Researcher: The target is a BPL/LPL catalytic domain-containing protein from Planctomycetota, possibly just one domain of it, and the binder is a 126-residue nanobody.

Target sequence: MTNDTCLPPAEVLIDHLPMDGAFNMALDEALLELAAEREHSIVRIYRWSEPTVSLGCFQARTGPVPPQFRSLPTVRRLSGGGAILHDQELTYSVVLPAQHAARHNPSGLYATVHGALIRLLGDCGAAALLRADHDVRLAAIRDAANAATPPANAEPFLCFLRGDPNDVVHGTGSKIIGSAQRRRRGVILQHGSILLRTSALAADLPGIQDLVPNFLLAEFTERLPAAVAAAVADRWTVRDVTAAELQRAEDIRGRSA

Starting nanobody: DVQLVESGGGLVQAGGSLRVSCAASGRTSIIAIMGWFRQAPGKEREFVAAIIWFDGKTYYADSVKGRFTISRDSAKNTVYLQMNSLKPEDTAVYYCAASNTFDLRSLSEEDFYNYWGQGTQVTVSS

Modelled complex:
Amino acid sequence: MTNDTCLPPAEVLIDHLPMDGAFNMALDEALLELAAEREHSIVRIYRWSEPTVSLGCFQARTGPVPPQFRSLPTVRRLSGGGAILHDQELTYSVVLPAQHAARHNPSGLYATVHGALIRLLGDCGAAALLRADHDVRLAAIRDAANAATPPANAEPFLCFLRGDPNDVVHGTGSKIIGSAQRRRRGVILQHGSILLRTSALAADLPGIQDLVPNFLLAEFTERLPAAVAAAVADRWTVRDVTAAELQRAEDIRGRSA
Amino acid sequence: DVQLVESGGGLVQAGGSLRVSCAASGRTSIIAIMGWFRQAPGKEREFVAAIIWFDGKTYYADSVKGRFTISRDSAKNTVYLQMNSLKPEDTAVYYCAASNTFDLRSLSEEDFYNYWGQGTQVTVSS
Repeated sequence: MTNDTCLPPAEVLIDHLPMDGAFNMALDEALLELAAEREHSIVRIYRWSEPTVSLGCFQARTGPVPPQFRSLPTVRRLSGGGAILHDQELTYSVVLPAQHAARHNPSGLYATVHGALIRLLGDCGAAALLRADHDVRLAAIRDAANAATPPANAEPFLCFLRGDPNDVVHGTGSKIIGSAQRRRRGVILQHGSILLRTSALAADLPGIQDLVPNFLLAEFTERLPAAVAAAVADRWTVRDVTAAELQRAEDIRGRSA
Repeated sequence: DVQLVESGGGLVQAGGSLRVSCAASGRTSIIAIMGWFRQAPGKEREFVAAIIWFDGKTYYADSVKGRFTISRDSAKNTVYLQMNSLKPEDTAVYYCAASNTFDLRSLSEEDFYNYWGQGTQVTVSS
């Protein structure tokens, strides 16, 4: 009597080409809808064909859009949180079926996936940790040197300029991975942005390659799908997106017109 | 589809070394695991070694541990089998295999692998 097979298997979708934001969001939604009738998880790593702003599903704009973003394509995510600039980054996505054990603690999935990403970052030369762990470490360093409080920030438009305990940060405190979820009848979508390089459109957000010049990006990119899959399953198959998945995404795009 | 082409087989004396290669082409992005099997005359094909494509971890049959090393060059989509301290019992046709599935419990099972090469002969003389 073992519990070894309680995790559903995963299927990892191949990312061949960067796609526009409308497609990327439509496919995330299609996979979430289809998961209601599936018993496997889906893992997807994808890129954006152009700089794009994504807004959280309940995000209200409380101020003007910063000028550098006004001409960019803008899409709305299914997940919560604030605005994300998608430029010089990789996006990961997991969709977990209702029978996945994560349904009992969905907020714990952030640490689970981010923990796997931190390990992979370390293997590739980038020391990173959860913001909660970094803040404890930073407080200890400050107490030893001098008690100086950083200035309070106004709530920035880009959510990568805001802190969350589950953010992945470099030792400098710079946020390099942030994620958000959507939950629907036990099914969970979690997706997140992994910053690779500073965007010209957001000069105050360094990426991994800016912080770690000798970072092994090719190895990281190659291993990333498996690292995410291993966080949520003990076996998986790599495959293409199916015609049915593409059709569902296309139907969703048509509804959003 | 994935195509696998082995090379480097040949004749070698007992105690010697030989390296075989397997180049993958086609839809190589779907490869999760690559491995080597071998078949001696009159025998069933048996597992030799496997490498997990994403992290480079390696697994070996007990009969070859310490003597054989599987490795990869991801830039060339190529996997190698370095065979040292060769014995007459290592004489076989060596087959490269690949799977689009990751499952550590199935690495030694022929049916786990979706794609196979044509094989390369290794002969170890006494």

Where is the site?

Modeller: It centres on the target's strand from R235 to R239, flanked by D234 and D240. It also takes in I14, H16 and a helix bearing E222, R223 and A226. Numbering is sequential along each chain, not by an antibody scheme. All structures and outcomes here are computed predictions, and real binding may differ.

Researcher: Each candidate is compared with its parent, the best design so far. The binder's A32, in CDR1, only grazes the target's V238. Will the target be bound less tightly after A32Y?

Modeller: Yes, less tightly in the prediction. Tyrosine reaches the target's A226, W236 and V238, and the binder's N100 and T101 gain contacts with T237. But the salt bridge from framework R72 to the target's E222 disappears, so the ring may be shifting the binder at a net cost.

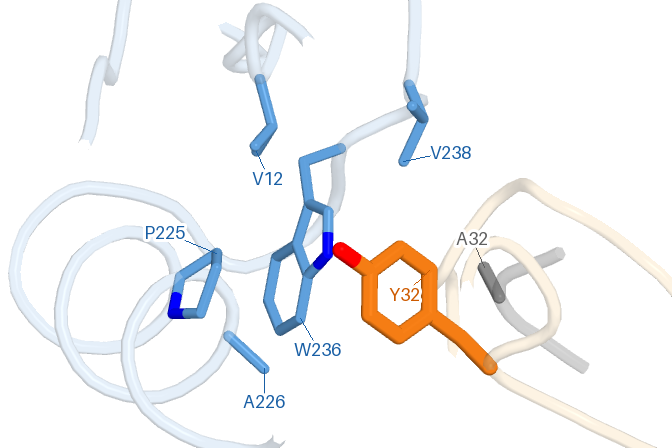
A32Y beside target residues A226, W236 and V238, with the old side chain gray, the new one orange and the target blue. Dashes in these pictures mark polar contacts in a single prediction; some don't hold up in repeat predictions, and the text doesn't count them.

Researcher: The binder's F54, in CDR2, rests against A226 on the target's helix. Is F54L a gain-of-affinity change?

Modeller: No, predicted affinity falls sharply, and the binder can no longer be placed reliably. Leucine is still hydrophobic, but it probably cannot cover this surface as a broad, flat ring does.

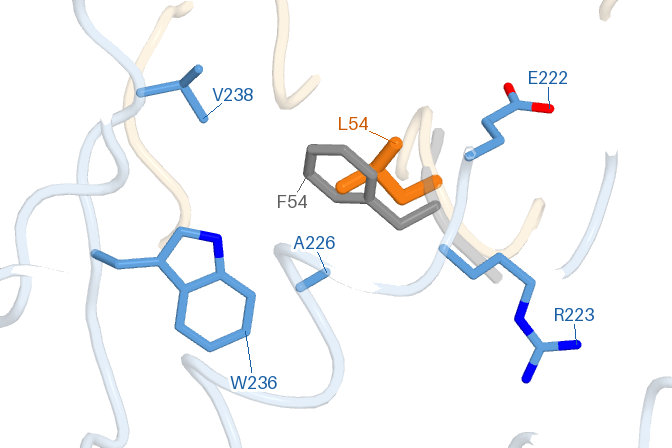
F54L with target residues E222, R223, A226 and W236.

Researcher: S29, in CDR1, brushes the target's I14 and V238. Is the effect of S29Y on affinity positive, negative or null?

Modeller: Positive, as modelled, and this candidate becomes the parent. Tyrosine lies against the target's I14, H16 and D240 and hydrogen-bonds to D240. A ring with a polar tip seems to suit this mixed patch, which serine is too short to cover.

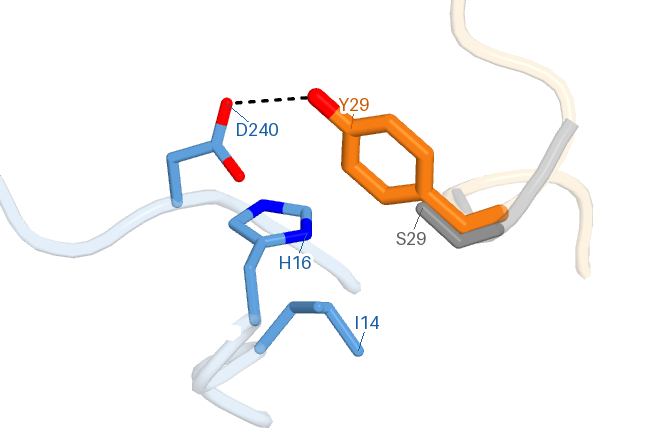
S29Y with target residues I14, H16 and D240.

Researcher: In CDR3, T101 hydrogen-bonds to the target's T237. Is binding preserved, improved or reduced following T101W?

Modeller: Reduced, by prediction. Tryptophan contacts the target's P9, W236 and T237 but gives up that hydrogen bond. The binder's N100 also loses a bond to the V238 backbone while gaining one to T237. The bulk may disturb how the loop lies along the strand.

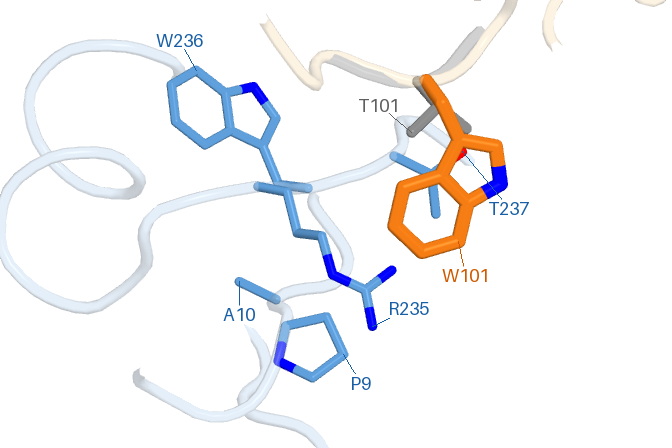
T101W with target residues P9, W236 and T237.

Researcher: The binder's F102 leans on the target's W236, and their backbones hydrogen-bond. A32 lightly touches V238, as R105 in CDR3 does D234. If the binder carried A32P, F102N and R105K, would binding get stronger?

Modeller: No, it is expected to weaken greatly, with no dependable docked structure. Asparagine removes the ring next to W236 and proline constrains CDR1. Either could hurt, but the three changes cannot be judged separately.

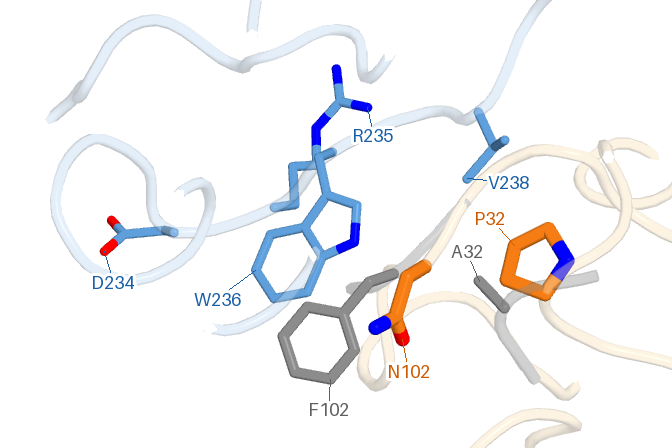
F102N and A32P with target residues D234, R235, W236 and V238.

Researcher: I30, in CDR1, sits against the target's V238. Does I30T make the binder less sticky?

Modeller: Yes, less sticky in the model. Threonine hardly reaches V238, and the binder's N100 loses a hydrogen bond to that residue's backbone. A smaller, more polar side chain is probably a poor partner for valine.

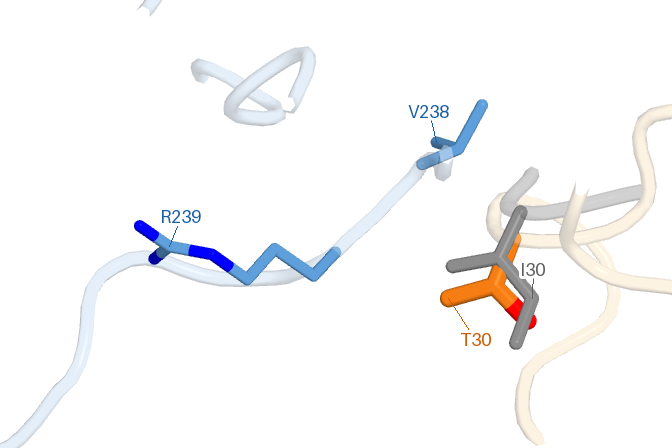
I30T with target residues V238 and R239.

Researcher: The parent still has T101, bonded to the target's T237. Will the target be held less tightly after T101P?

Modeller: Yes, far less tightly according to the prediction, which finds no convincing arrangement. The binder's residues 100 and 102 pair with the target's backbone as a neighbouring beta strand would. Proline between them likely distorts that stretch, besides removing the hydroxyl.

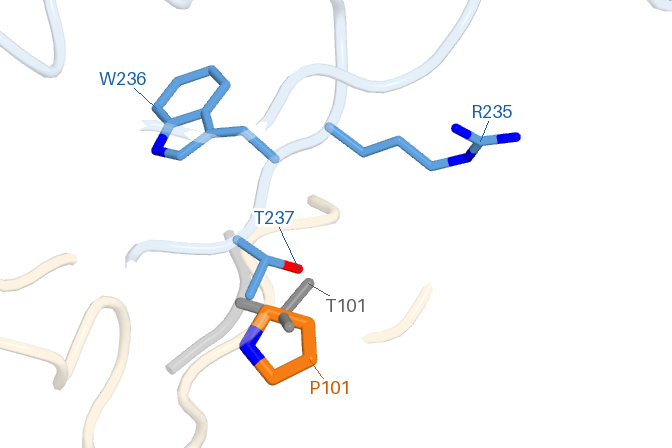
T101P with target residues R235, W236 and T237.

Researcher: The binder's N100 pairs backbone to backbone with the target's V238 and makes a further hydrogen bond to that backbone. T101 bonds to T237, and R105 skims D234. Do N100M, T101I and R105Y together gain affinity?

Modeller: No, computed affinity drops steeply and the binder's position becomes uncertain. Methionine and isoleucine remove two polar side chains along the target's strand. That may contribute, though no single change can be blamed.

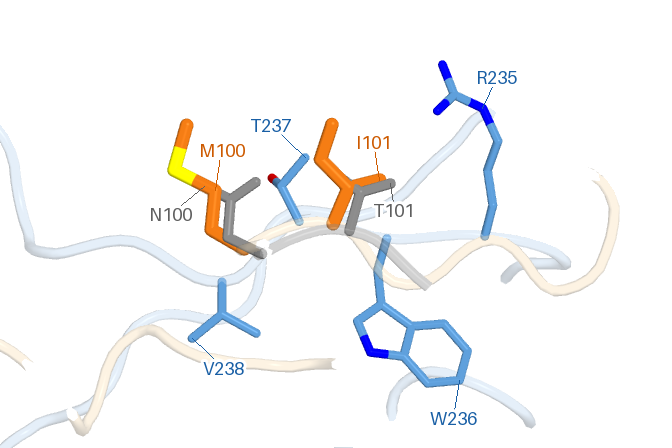
N100M and T101I with target residues R235, W236, T237 and V238.

Researcher: R27, in CDR1, forms a salt bridge with the target's D240. Is the effect of R27N positive, negative or null?

Modeller: Strongly negative for predicted affinity, and no trustworthy complex emerges. Asparagine has neither arginine's charge nor its reach, which suggests that the salt bridge anchors this end of the site.

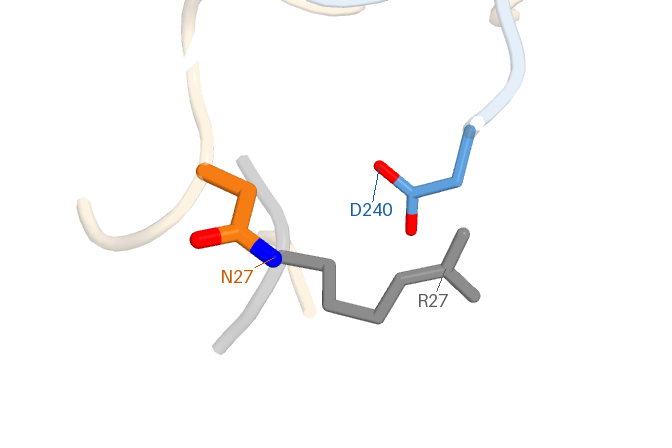
R27N with target residue D240.

Researcher: The binder's F102 meets the target's W236 through both ring and backbone. Is binding preserved, improved or reduced with F102I alone?

Modeller: Greatly reduced in the model, which cannot settle on a placement. Isoleucine could in principle make the same backbone bond, so the likelier problem is a branched side chain replacing a flat ring beside the tryptophan.

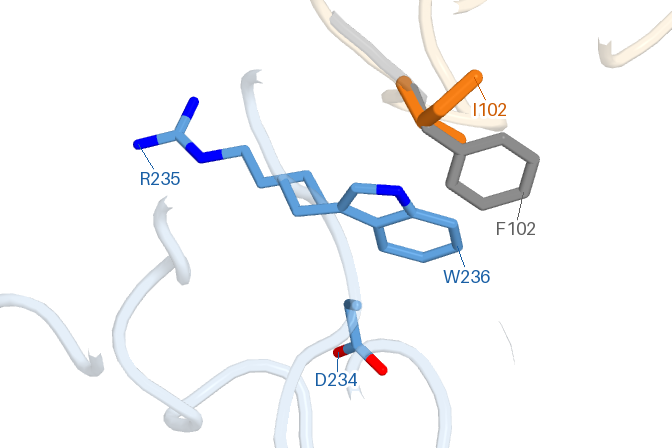
F102I with target residues D234, R235 and W236.

Researcher: The binder's T101, F102 and R105 contact the target's T237, W236 and, faintly, D234. Would T101F, F102A and R105K together strengthen binding?

Modeller: No, it is predicted to be much weaker, with no reliable binding geometry. Losing the ring at 102 fits the F102I result, and bulk at 101 fits T101W, but this candidate isolates neither.

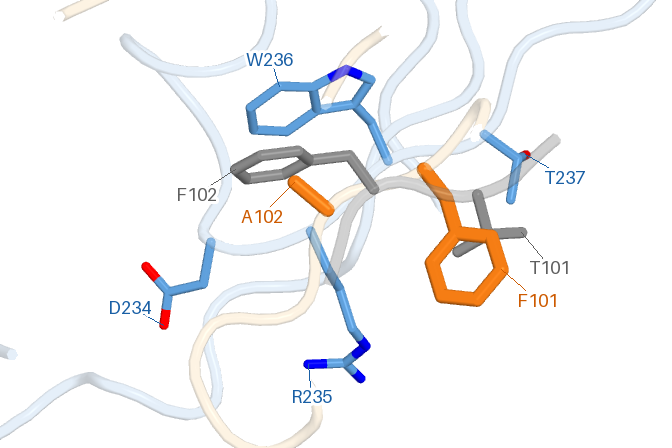
F102A and T101F with target residues D234, R235, W236 and T237.

Researcher: The parent keeps I30 against the target's V238. Does I30L make the binder less sticky?

Modeller: No, it is predicted to be stickier, and this becomes the parent. Leucine keeps the V238 contact and also reaches R239, while the binder's T101 settles against T237. Unlike threonine, leucine retains the hydrophobic bulk, and branching farther from the backbone seems to fit it better along the strand.

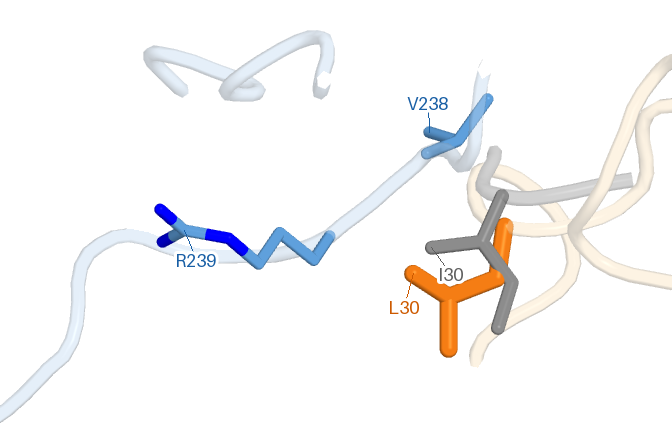
I30L with target residues V238 and R239.

Researcher: The binder's T101 now contacts the target's W236 and T237, still hydrogen-bonding to T237. F102 pairs with W236, and F112, in CDR3, has no consistent target contact. Will the target be bound less tightly after T101V, F102Y and F112L?

Modeller: No, more tightly as modelled, so all three carry forward. Valine lies against R235 and T237 without the hydrogen bond. Tyrosine keeps both the backbone bond and the ring contact with W236, and L112 still makes no lasting contact. The first two changes largely preserve shape, which may be why they fit, but the gain cannot be assigned to any one of the three.

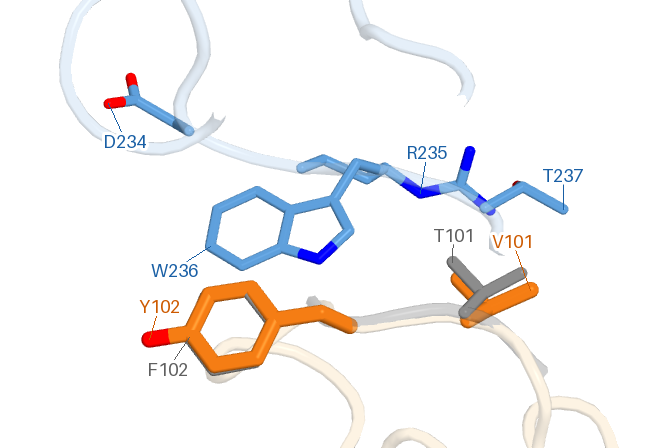
F102Y and T101V with target residues D234, R235, W236 and T237.

Researcher: The binder's V101 nestles against the target's R235 and T237. Is V101N a gain-of-affinity change?

Modeller: No, it lowers predicted affinity. Asparagine restores a hydrogen bond to T237, but loses valine's close fit, and the parent's salt bridge from D103 to the target's R235 goes too. A compact, beta-branched shape, which favors an extended backbone, seems to matter more than that hydrogen bond.

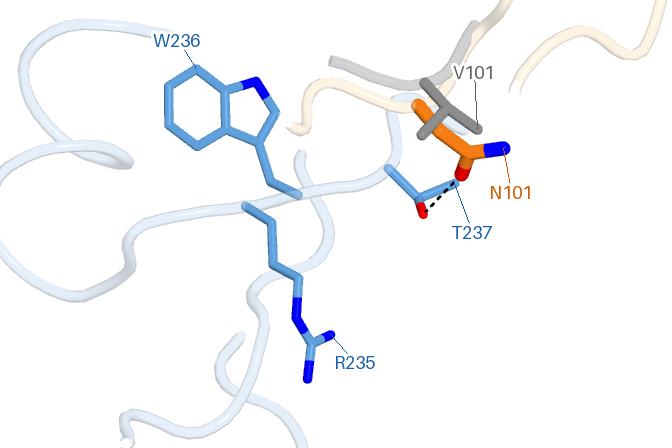
V101N with target residues R235, W236 and T237.

Researcher: The binder's Y102 has its ring against the target's W236 and shares a backbone bond with it. Is the effect of Y102R positive, negative or null?

Modeller: Strongly negative in the prediction, although arginine keeps both kinds of contact with W236 and adds a hydrogen bond to the D234 backbone. The binder's V101 and D103 both lose their hold on the target's R235. A flexible, positive side chain near R235 may unsettle that end of the loop.

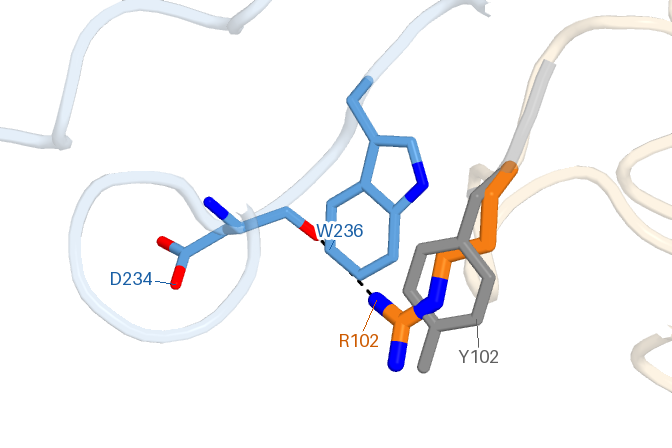
Y102R with target residues D234 and W236.

Researcher: With the parent's Y102 still against the target's W236, is binding preserved, improved or reduced following Y102D?

Modeller: Heavily reduced, the model predicts, and the docking is unresolved. Aspartate offers tryptophan little nonpolar surface and puts a negative charge near the target's D234. Since isoleucine and arginine also fare badly here, the missing ring is the simplest shared explanation.

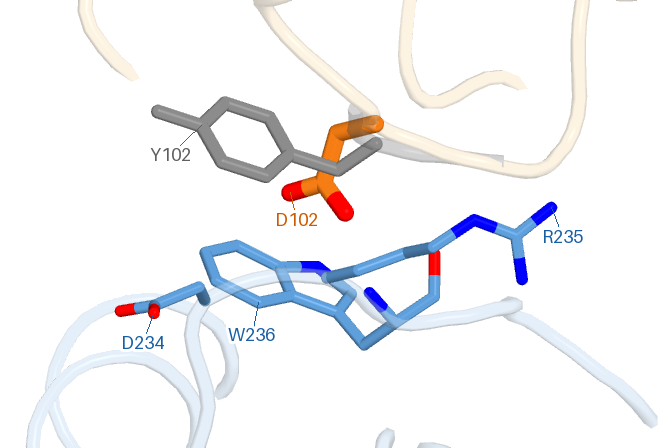
Y102D, laid onto the parent's pose, with target residues D234, R235 and W236.

Researcher: V101 remains against the target's R235 and T237. If the binder carried V101Y, would binding get stronger?

Modeller: No, it is expected to weaken. Tyrosine contacts R235, W236 and T237 and hydrogen-bonds to R235, but the binder's D103 loses its salt bridge to that arginine. As with tryptophan, a large ring here appears to gain contacts at a neighbour's expense.

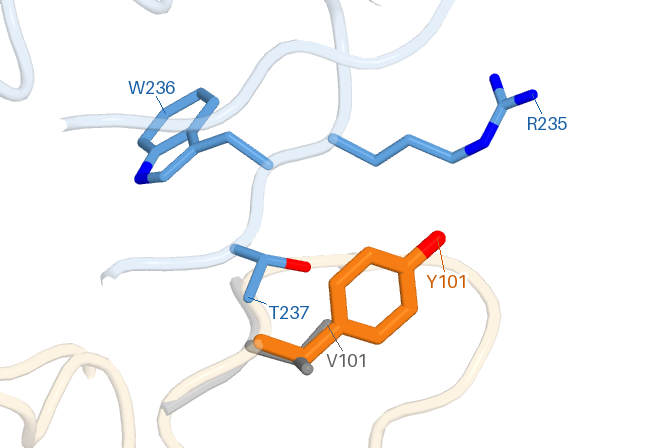
V101Y with target residues R235, W236 and T237.

Researcher: Which design comes out best overall?

Modeller: The one carrying S29Y, I30L, T101V, F102Y and F112L. It is predicted to bind far better than the starting nanobody, and its interface is modelled with confidence.

Final sequence: DVQLVESGGGLVQAGGSLRVSCAASGRTYLIAIMGWFRQAPGKEREFVAAIIWFDGKTYYADSVKGRFTISRDSAKNTVYLQMNSLKPEDTAVYYCAASNVYDLRSLSEEDLYNYWGQGTQVTVSS

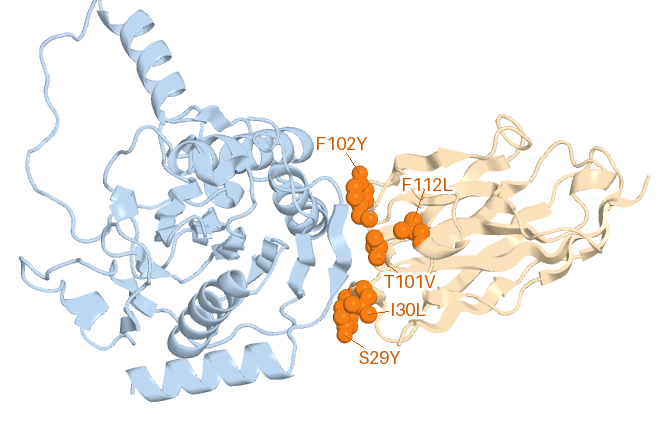
The whole final complex, with the target pale blue, the binder pale orange and the side chains that differ from the start as orange spheres.

Researcher: What does this target want from a binder?

Modeller: The predictions favor a CDR3 that runs along the target's strand, with binder residues 100 and 102 hydrogen-bonding to the backbone at V238 and W236. They favor an aromatic ring at 102, phenylalanine or tyrosine, and a compact, beta-branched residue at 101, valine or threonine, with D103 free to pair with the target's R235.

In CDR1, they favor arginine at 27 for the target's D240, tyrosine at 29 across I14, H16 and D240, and leucine at 30 against V238 and R239. Toward the helix, the favored design keeps F54 against A226 and W236, and R72 paired with E222.

They disfavor losing the ring at 54 or 102, or the charge at 27. They also disfavor threonine at 30, tyrosine at 32, and proline, asparagine or large rings at 101. Above all, avoid adding contacts that cost the interface an existing salt bridge or a bond to the target's backbone.